The binder covers a mostly helical surface of a DUF3283 family protein from Vibrio, where aliphatic and aromatic side chains lie among charged ones, and it extends onto the loop at the target's N-terminus.

Target sequence: MSINLSTLPAKDKNKIELDKQASFLVWKLREAKASPEEITRSADKIQDPDERSMFLESIAKYKRIMGLG

The starting design is a helical minibinder of 79 residues: MKEKLKKRLKKLLKKFFKLLDEDPDDALEEAENIETVDDIFKFMETLYRAMAKNGADPDSPEAYDIIFDIYDVFFDLLA

Here is the predicted structure of the unmutated complex.
Amino acid sequence: MSINLSTLPAKDKNKIELDKQASFLVWKLREAKASPEEITRSADKIQDPDERSMFLESIAKYKRIMGLG
Amino acid sequence: MKEKLKKRLKKLLKKFFKLLDEDPDDALEEAENIETVDDIFKFMETLYRAMAKNGADPDSPEAYDIIFDIYDVFFDLLA
């Protein structure tokens, strides 16, 4: 396996964490185990506006993948 | 340590696609080409598409647990 992730900046770890949170939250929403209000609360906890915007973009992406819109 | 994490990723992918009764070979090849954060995001999209296509069992969270373990491997591989 030739995965070369050792050069990724530490700030990219935050992006991966946000994508993980978005994907899981949308999956729970599809299964009726979460509410749209949980998305708003999670976004409000993100203080960096660029990270908050990326989180919301990931939410929209995973909604499309999972057939929610 | 990095080789140990790469072996774990391969095991997790084989386990994930076994749960979905699908061949892991395309995902294993895609994983070998991951170089950027965007590649990670596209890779996770591939995994979630496979879950959505095969209708993960709503009473069995095993696929979700494997997805989280895969994210953890990527976190541990990052400097």

All structures here are computed, and every gain, loss or lack of change is an estimate rather than a measurement. Each step makes two substitutions in the best design so far. Target residues are identified as such, and all others belong to the binder.

Step 1 puts leucine in place of Phe41 and tyrosine in place of Glu45, both in helix 3. Phe41 lies against target Lys15, Ile16 and Asp19, while Glu45 touches target Ile65 and forms a salt bridge with target Lys61. What is the likely effect?

Result: Likely no real change in binding, so the starting design stays. Leu41 loses target Lys15, which Val37 picks up, and Tyr45 keeps its neighbours without the salt bridge. That charge pair appears dispensable here.

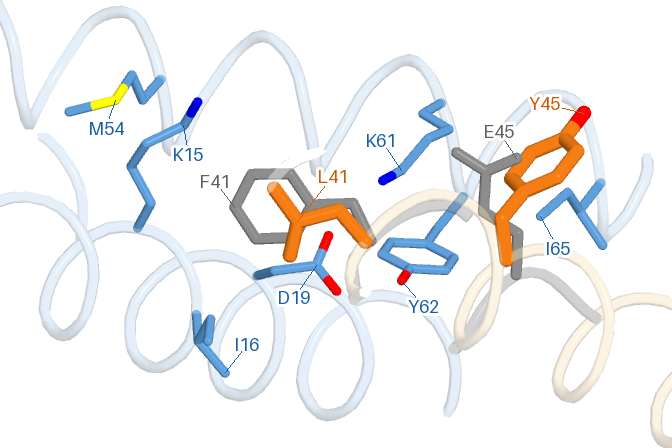
Leucine for Phe41 and tyrosine for Glu45 near target Asp19 and Lys61, with old side chains gray, new ones orange and target residues blue. Only one of the repeated predictions is pictured each time, with dashes for its possible hydrogen bonds; only those that persist from model to model count as bonds in the text.

Step 2 tries arginine in place of Ile40 in helix 3 and leucine in place of Phe68 in helix 4. Ile40 touches target Leu5, and Phe68 rests on target Lys20 and Phe24. Is complex formation favoured or disfavoured?

Result: Disfavoured in the prediction, and the pair is dropped. The variant cannot be placed reliably on the target. A charge facing a leucine is a plausible cause, though neither substitution is tested alone.

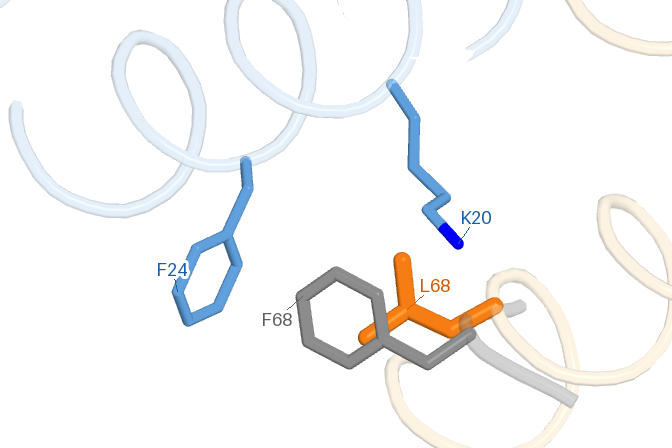
Leucine for Phe68 beside target Lys20 and Phe24.

Step 3 puts valine in place of Ala52 and alanine in place of Leu78. Ala52, in helix 3, only grazes target Arg30 and Ile65. Leu78, in the binder's tail, touches target Leu8, Lys13 and Ile16, with a backbone hydrogen bond to that lysine. Is this likely to strengthen binding?

Result: Yes, likely, and both substitutions are carried forward. Val52 reaches target Met66, while Ala78 keeps only target Leu8. Elsewhere, Phe41 gains target Met54 and Phe75 gains target Lys13. Valine may fill a nonpolar gap that alanine leaves open.

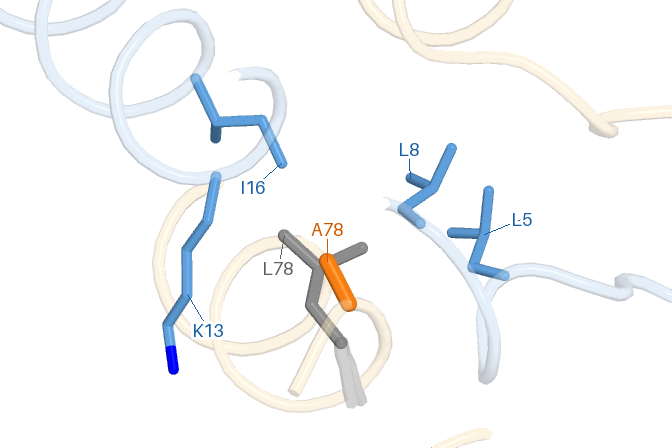
Alanine for Leu78 near target Leu8, Lys13 and Ile16.

Step 4 uses leucine in place of both Phe41 and Phe68. The first ring now contacts target Lys15, Ile16, Asp19 and Met54, and the second target Lys20 and Phe24. Is binding preserved?

Result: Yes, it is predicted to be essentially preserved, and the variant is not adopted. Leu41 retains only target Asp19, and Leu68 only target Lys20. A new salt bridge from Asp38 to target Lys15 may help offset the lost packing.

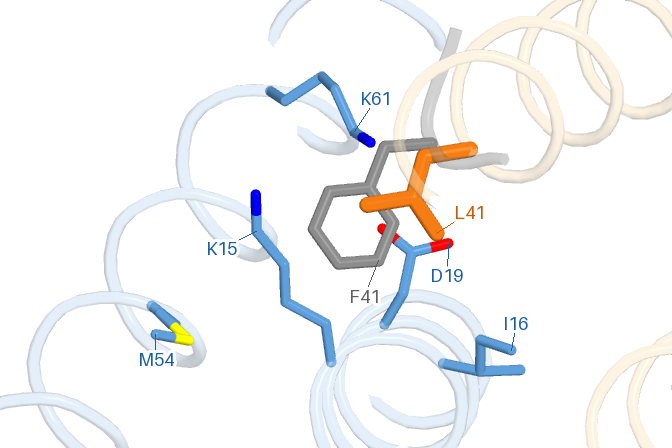
Leucine for Phe41 near target Lys15, Ile16, Asp19 and Met54.

Step 5 puts phenylalanine in place of Asp72 and threonine in place of Ala78. Asp72, in helix 4, forms a salt bridge with target Lys20, and Ala78 touches target Leu8. What is this likely to do to binding?

Result: Likely diminish it greatly, so both are discarded. No dependable bound arrangement emerges. Removing the lysine's charge partner could be responsible, as could bringing a hydroxyl group up to a leucine.

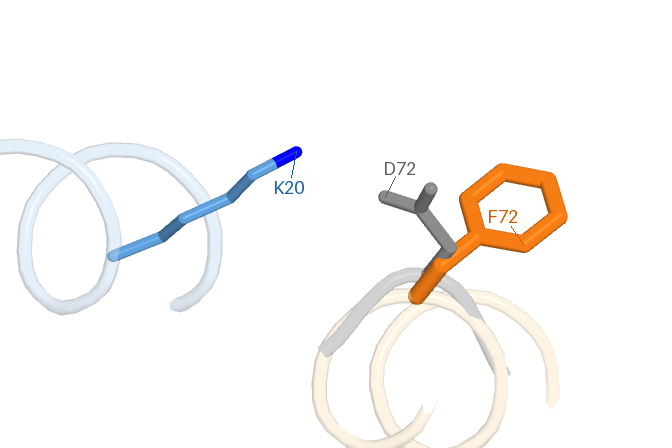
Phenylalanine for Asp72 beside target Lys20, overlaid on the earlier design's pose.

Step 6 tries methionine in place of Tyr48 and arginine in place of Tyr71. Tyr48, in helix 3, hydrogen-bonds to target Ser23 and lies against target Tyr62 and Met66. Tyr71, in helix 4, hydrogen-bonds to target Asp19 and Tyr62 and leans on target Lys20. What effect is likely?

Result: Likely a large loss in binding, and neither is kept. The modelled complex is too uncertain to read. Both tyrosine hydroxyls disappear, and arginine may also be repelled by the target's lysine.

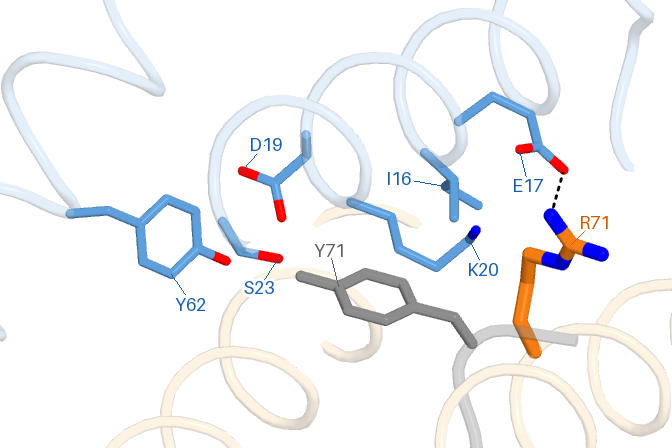
Arginine for Tyr71 near target Asp19, Lys20 and Tyr62.

Step 7 puts arginine in place of Lys6 in helix 1 and isoleucine in place of Leu77 in helix 4. Lys6 touches target Ile3 and hydrogen-bonds to its backbone, while Leu77 meets target Leu5. Does this favour or disfavour the complex?

Result: Neither; predicted formation is about the same, and the best design so far stands. Arg6 keeps the hydrogen bond and lies along target Met1 and Ser2, and Ile77 still meets target Leu5. Similar side chains seem to do similar work.

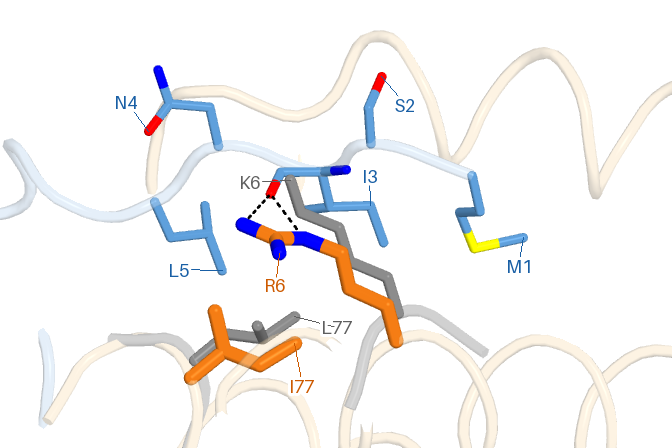
Arginine for Lys6 and isoleucine for Leu77 beside target Met1 through Leu5.

Step 8 tries isoleucine in place of Tyr48 and methionine in place of Tyr64. Tyr48 contacts target Ser23, Tyr62 and Met66, and Tyr64, in helix 4, rests on target Trp27 and hydrogen-bonds to it. Is binding likely to strengthen?

Result: Yes, likely, and this becomes the best design so far. Ile48 touches target Tyr62, and Met64 fits against target Ser23 and Trp27. Ile34, Phe74 and Leu77 gain target Ile3, though Glu45 loses its salt bridge. Smaller nonpolar side chains may let the binder settle differently, making up for the tyrosines' hydrogen bonds.

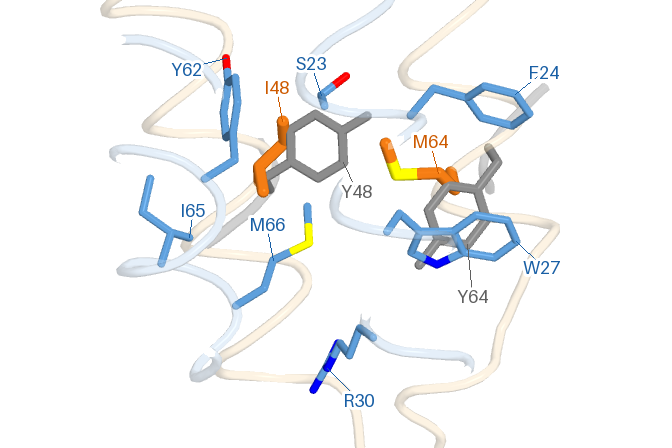
Isoleucine for Tyr48 and methionine for Tyr64 near target Ser23, Trp27 and Tyr62.

Step 9 puts phenylalanine in place of Leu9 and isoleucine in place of Val52. Leu9, in helix 1, touches target Met1, and Val52 touches target Met66. Does the variant preserve binding?

Result: Yes, predicted binding is essentially preserved, and neither is carried forward. Phe9 adds target Ile3, Ile52 adds target Arg30, and Glu45 regains its salt bridge. However, Ile34, Phe74 and Leu77 lose target Ile3, so the changes may cancel.

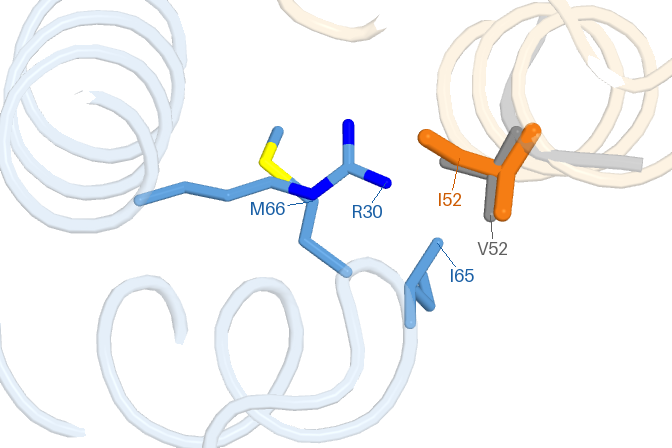
Isoleucine for Val52 near target Arg30, Ile65 and Met66.

Step 10 tries aspartate in place of Leu9, which lies against target Met1, and leucine in place of Thr36, a loop residue that just brushes target Leu5 and Leu8. What is the pair likely to do to binding?

Result: Likely diminish it sharply, and the pair is dropped. There is no trustworthy structure to inspect, but a carboxylate would be costly to bury against the target's nonpolar N-terminal side chains.

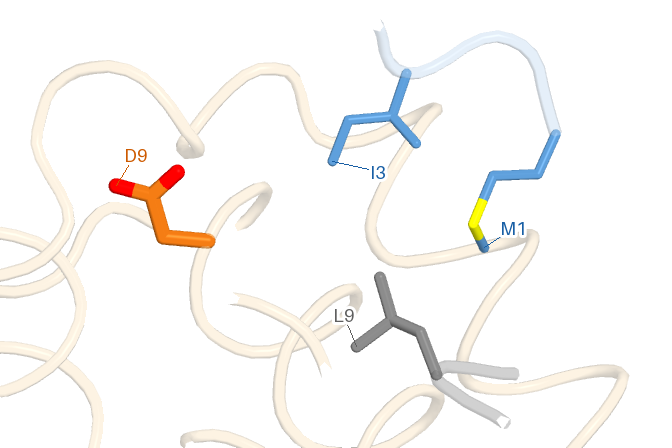
Aspartate for Leu9 near target Met1 and Ile3, overlaid on the earlier design's pose.

Step 11 puts leucine in place of Phe75 and asparagine in place of Ala79. Phe75, in helix 4, covers target Lys13 and Ile16, while the terminal Ala79 scarcely reaches that lysine. What is the likely effect?

Result: Likely no real change in binding, so the design stays as it is. Leu75 touches target Ile16 and Glu17, and Asn79 remains marginal. An aromatic ring seems unnecessary at position 75.

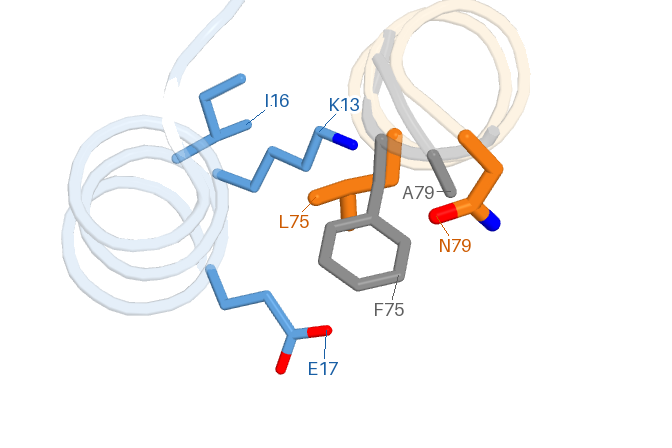
Leucine for Phe75 and asparagine for Ala79 near target Lys13, Ile16 and Glu17.

Step 12 tries phenylalanine in place of Glu35 and glutamine in place of Tyr71. Glu35, in a loop, skims target Asn4, Leu5 and Leu8. Tyr71 links target Asp19 and Tyr62 through hydrogen bonds. Is complex formation favoured or disfavoured?

Result: Strongly disfavoured by the computed estimate, and neither is kept. The binder's placement is unresolved. Glutamine can form hydrogen bonds but may lack tyrosine's reach and flat packing surface, although Phe35 could also contribute.

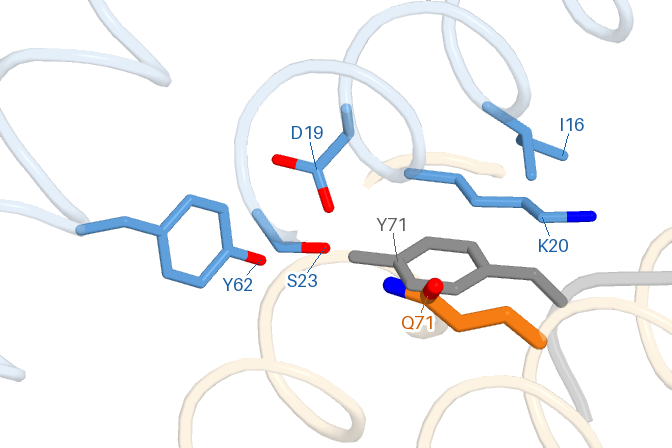
Glutamine for Tyr71 near target Asp19, Lys20 and Tyr62.

Step 13 puts asparagine in place of Ile34, a loop residue touching target Ile3, and leucine in place of Ile48, which touches target Tyr62. Is this likely to strengthen binding?

Result: No, it probably weakens it greatly, and both isoleucines stay. No reliable complex is predicted. A polar amide may spoil the loop's nonpolar contact, or position 48 may be sensitive to side-chain branching.

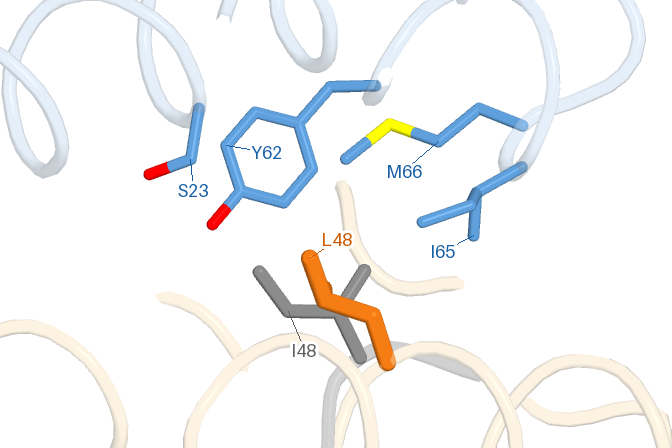
Leucine for Ile48 near target Tyr62 and Met66, overlaid on the earlier design's pose.

Step 14 tries arginine in place of Asp59 and aspartate in place of Ala79. Asp59, in helix 4, sits against the similarly charged target Glu31, and Ala79 hardly contacts target Lys13. Is binding preserved?

Result: Yes, essentially preserved in the prediction, and the variant is set aside. Arg59 finds no lasting partner, while Asp79 forms a salt bridge with target Lys13. The charges look better matched, so the contacts do not explain the lack of gain.

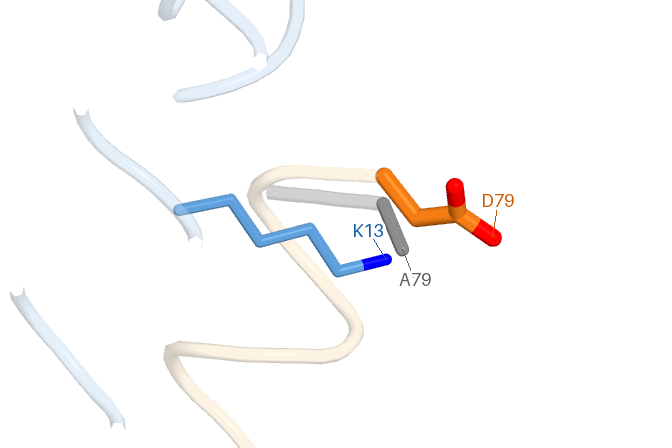
Aspartate for Ala79 beside target Lys13.

Step 15 puts aspartate in place of Pro58 and isoleucine in place of Tyr71. Pro58, early in helix 4, lightly brushes target Trp27, Arg30 and Glu31, and Tyr71 engages target Asp19, Lys20 and Tyr62. What is this likely to do to binding?

Result: Likely diminish it, so the pair is discarded. Asp58 makes no stable target contact, and Ile71 keeps only target Lys20. Losing the tyrosine's ring and hydrogen bonds is a likely reason, consistent with the arginine and glutamine variants.

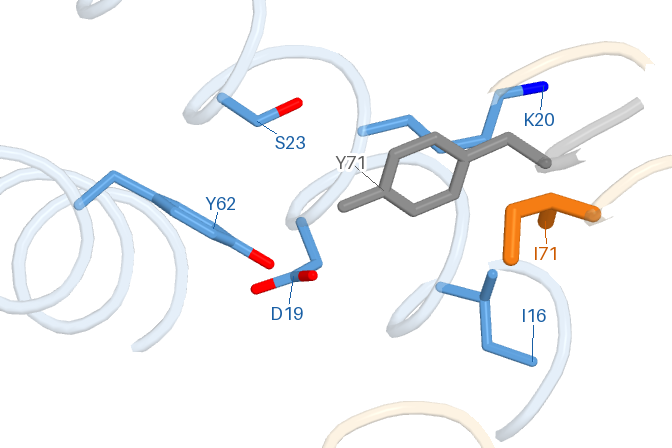
Isoleucine for Tyr71 near target Asp19, Lys20 and Tyr62.

Step 16 again has aspartate in place of the peripheral Pro58, now with methionine in place of Phe41, which touches target Lys15, Asp19 and Met54. What effect is likely?

Result: Likely no real change in binding, and neither is adopted. Met41 retains target Asp19, Asp58 again has no regular partner, and Ser60 gains a hydrogen bond to target Trp27. Tolerance of Asp58 here points to Ile71 as the trouble in the previous step.

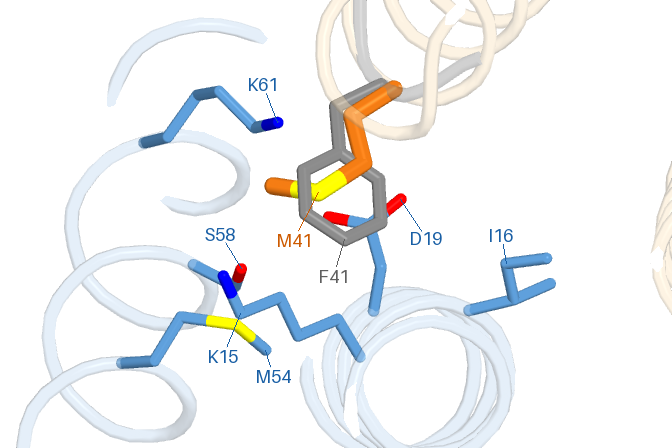
Methionine for Phe41 near target Lys15, Asp19 and Met54.

Step 17 puts alanine in place of Lys6 and leucine in place of Phe68. Lys6 touches target Met1 and Ile3, hydrogen-bonding to the latter's backbone, and Phe68 rests on target Lys20 and Phe24. Does this favour or disfavour the complex?

Result: Formation is predicted to be favoured, and both are carried forward. Ala6 only grazes target Met1, while Leu68 keeps the ring's partners. Met64 gains target Phe24, Leu77 meets target Leu5, and Glu45 again pairs with target Lys61. Less bulk may allow closer seating, but the earlier pairs containing Leu68 bring no gain, so it cannot take the credit alone.

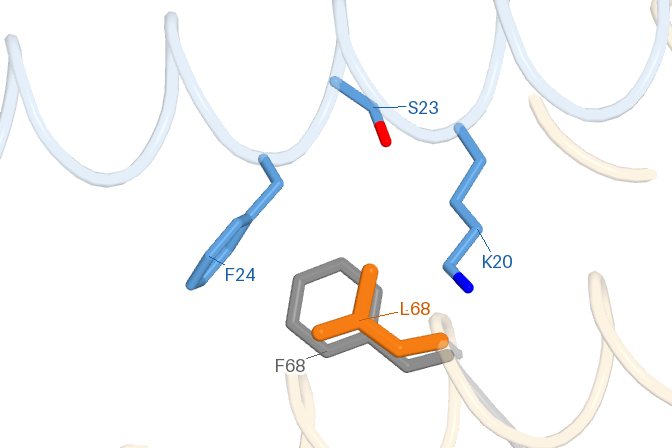
Leucine for Phe68 near target Lys20, Ser23 and Phe24.

Step 18 uses glutamate in place of both Lys10 and Pro61. Lys10, in helix 1, touches target Met1, and Pro61, in helix 4, touches target Trp27. Is binding likely to strengthen?

Result: Yes, likely, and both are kept. Glu61 still lies on target Trp27 and adds a salt bridge to target Lys33. Glu10 makes little contact, but Ala6 and Leu9 gain target Leu5, and Glu32 shifts from target Met1 to target Ile3. The new charge pair or this repacking could explain the gain.

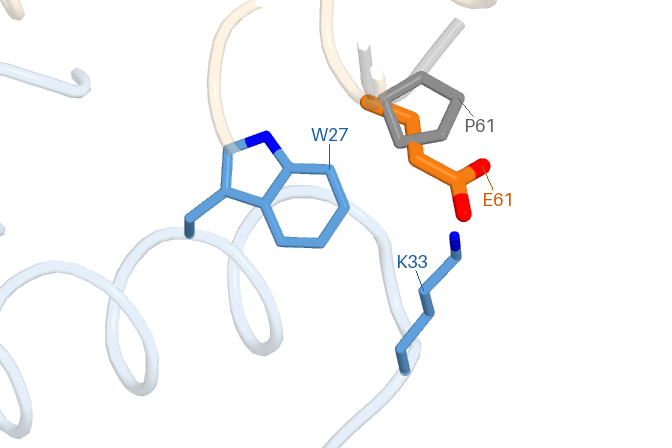
Glutamate for Pro61 beside target Trp27 and Lys33.

The best design overall combines steps 3, 8, 17 and 18, and is predicted to bind far better than the start: MKEKLAKRLEKLLKKFFKLLDEDPDDALEEAENIETVDDIFKFMETLIRAMVKNGADPDSEEAMDIILDIYDVFFDLAA

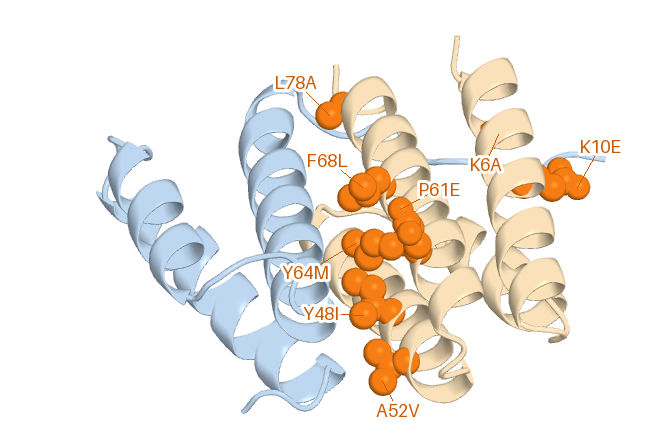
The whole final complex, with the target pale blue, the binder pale orange and side chains that differ from the start as orange spheres.

The predictions favour an interface carried by helices 3 and 4. Tyrosine is preferred at position 71, hydrogen-bonded to target Asp19 and Tyr62. Around it they favour medium-sized nonpolar side chains: Ile48 and Val52 on the patch formed by target Tyr62 and Met66, Met64 and Leu68 around target Phe24 and Trp27, and Val37 and Ile40 at target Ile16. Positions 41 and 75 tolerate leucine as well as phenylalanine. Acidic residues face target lysines, with Glu45 at target Lys61, Glu61 at target Lys33 and Asp72 at target Lys20, although an extra salt bridge does not always help. The target's N-terminal loop suits nonpolar partners, alanine at positions 6 and 78 and larger ones at 9 and 77.

The predictions argue against replacing Tyr71, putting charged or polar residues at positions 9, 34 or 40, or exchanging Asp72 for a ring. Methionine and leucine at position 48 also appear only in losing variants. Each warning rests on paired substitutions, so the partner may share the blame.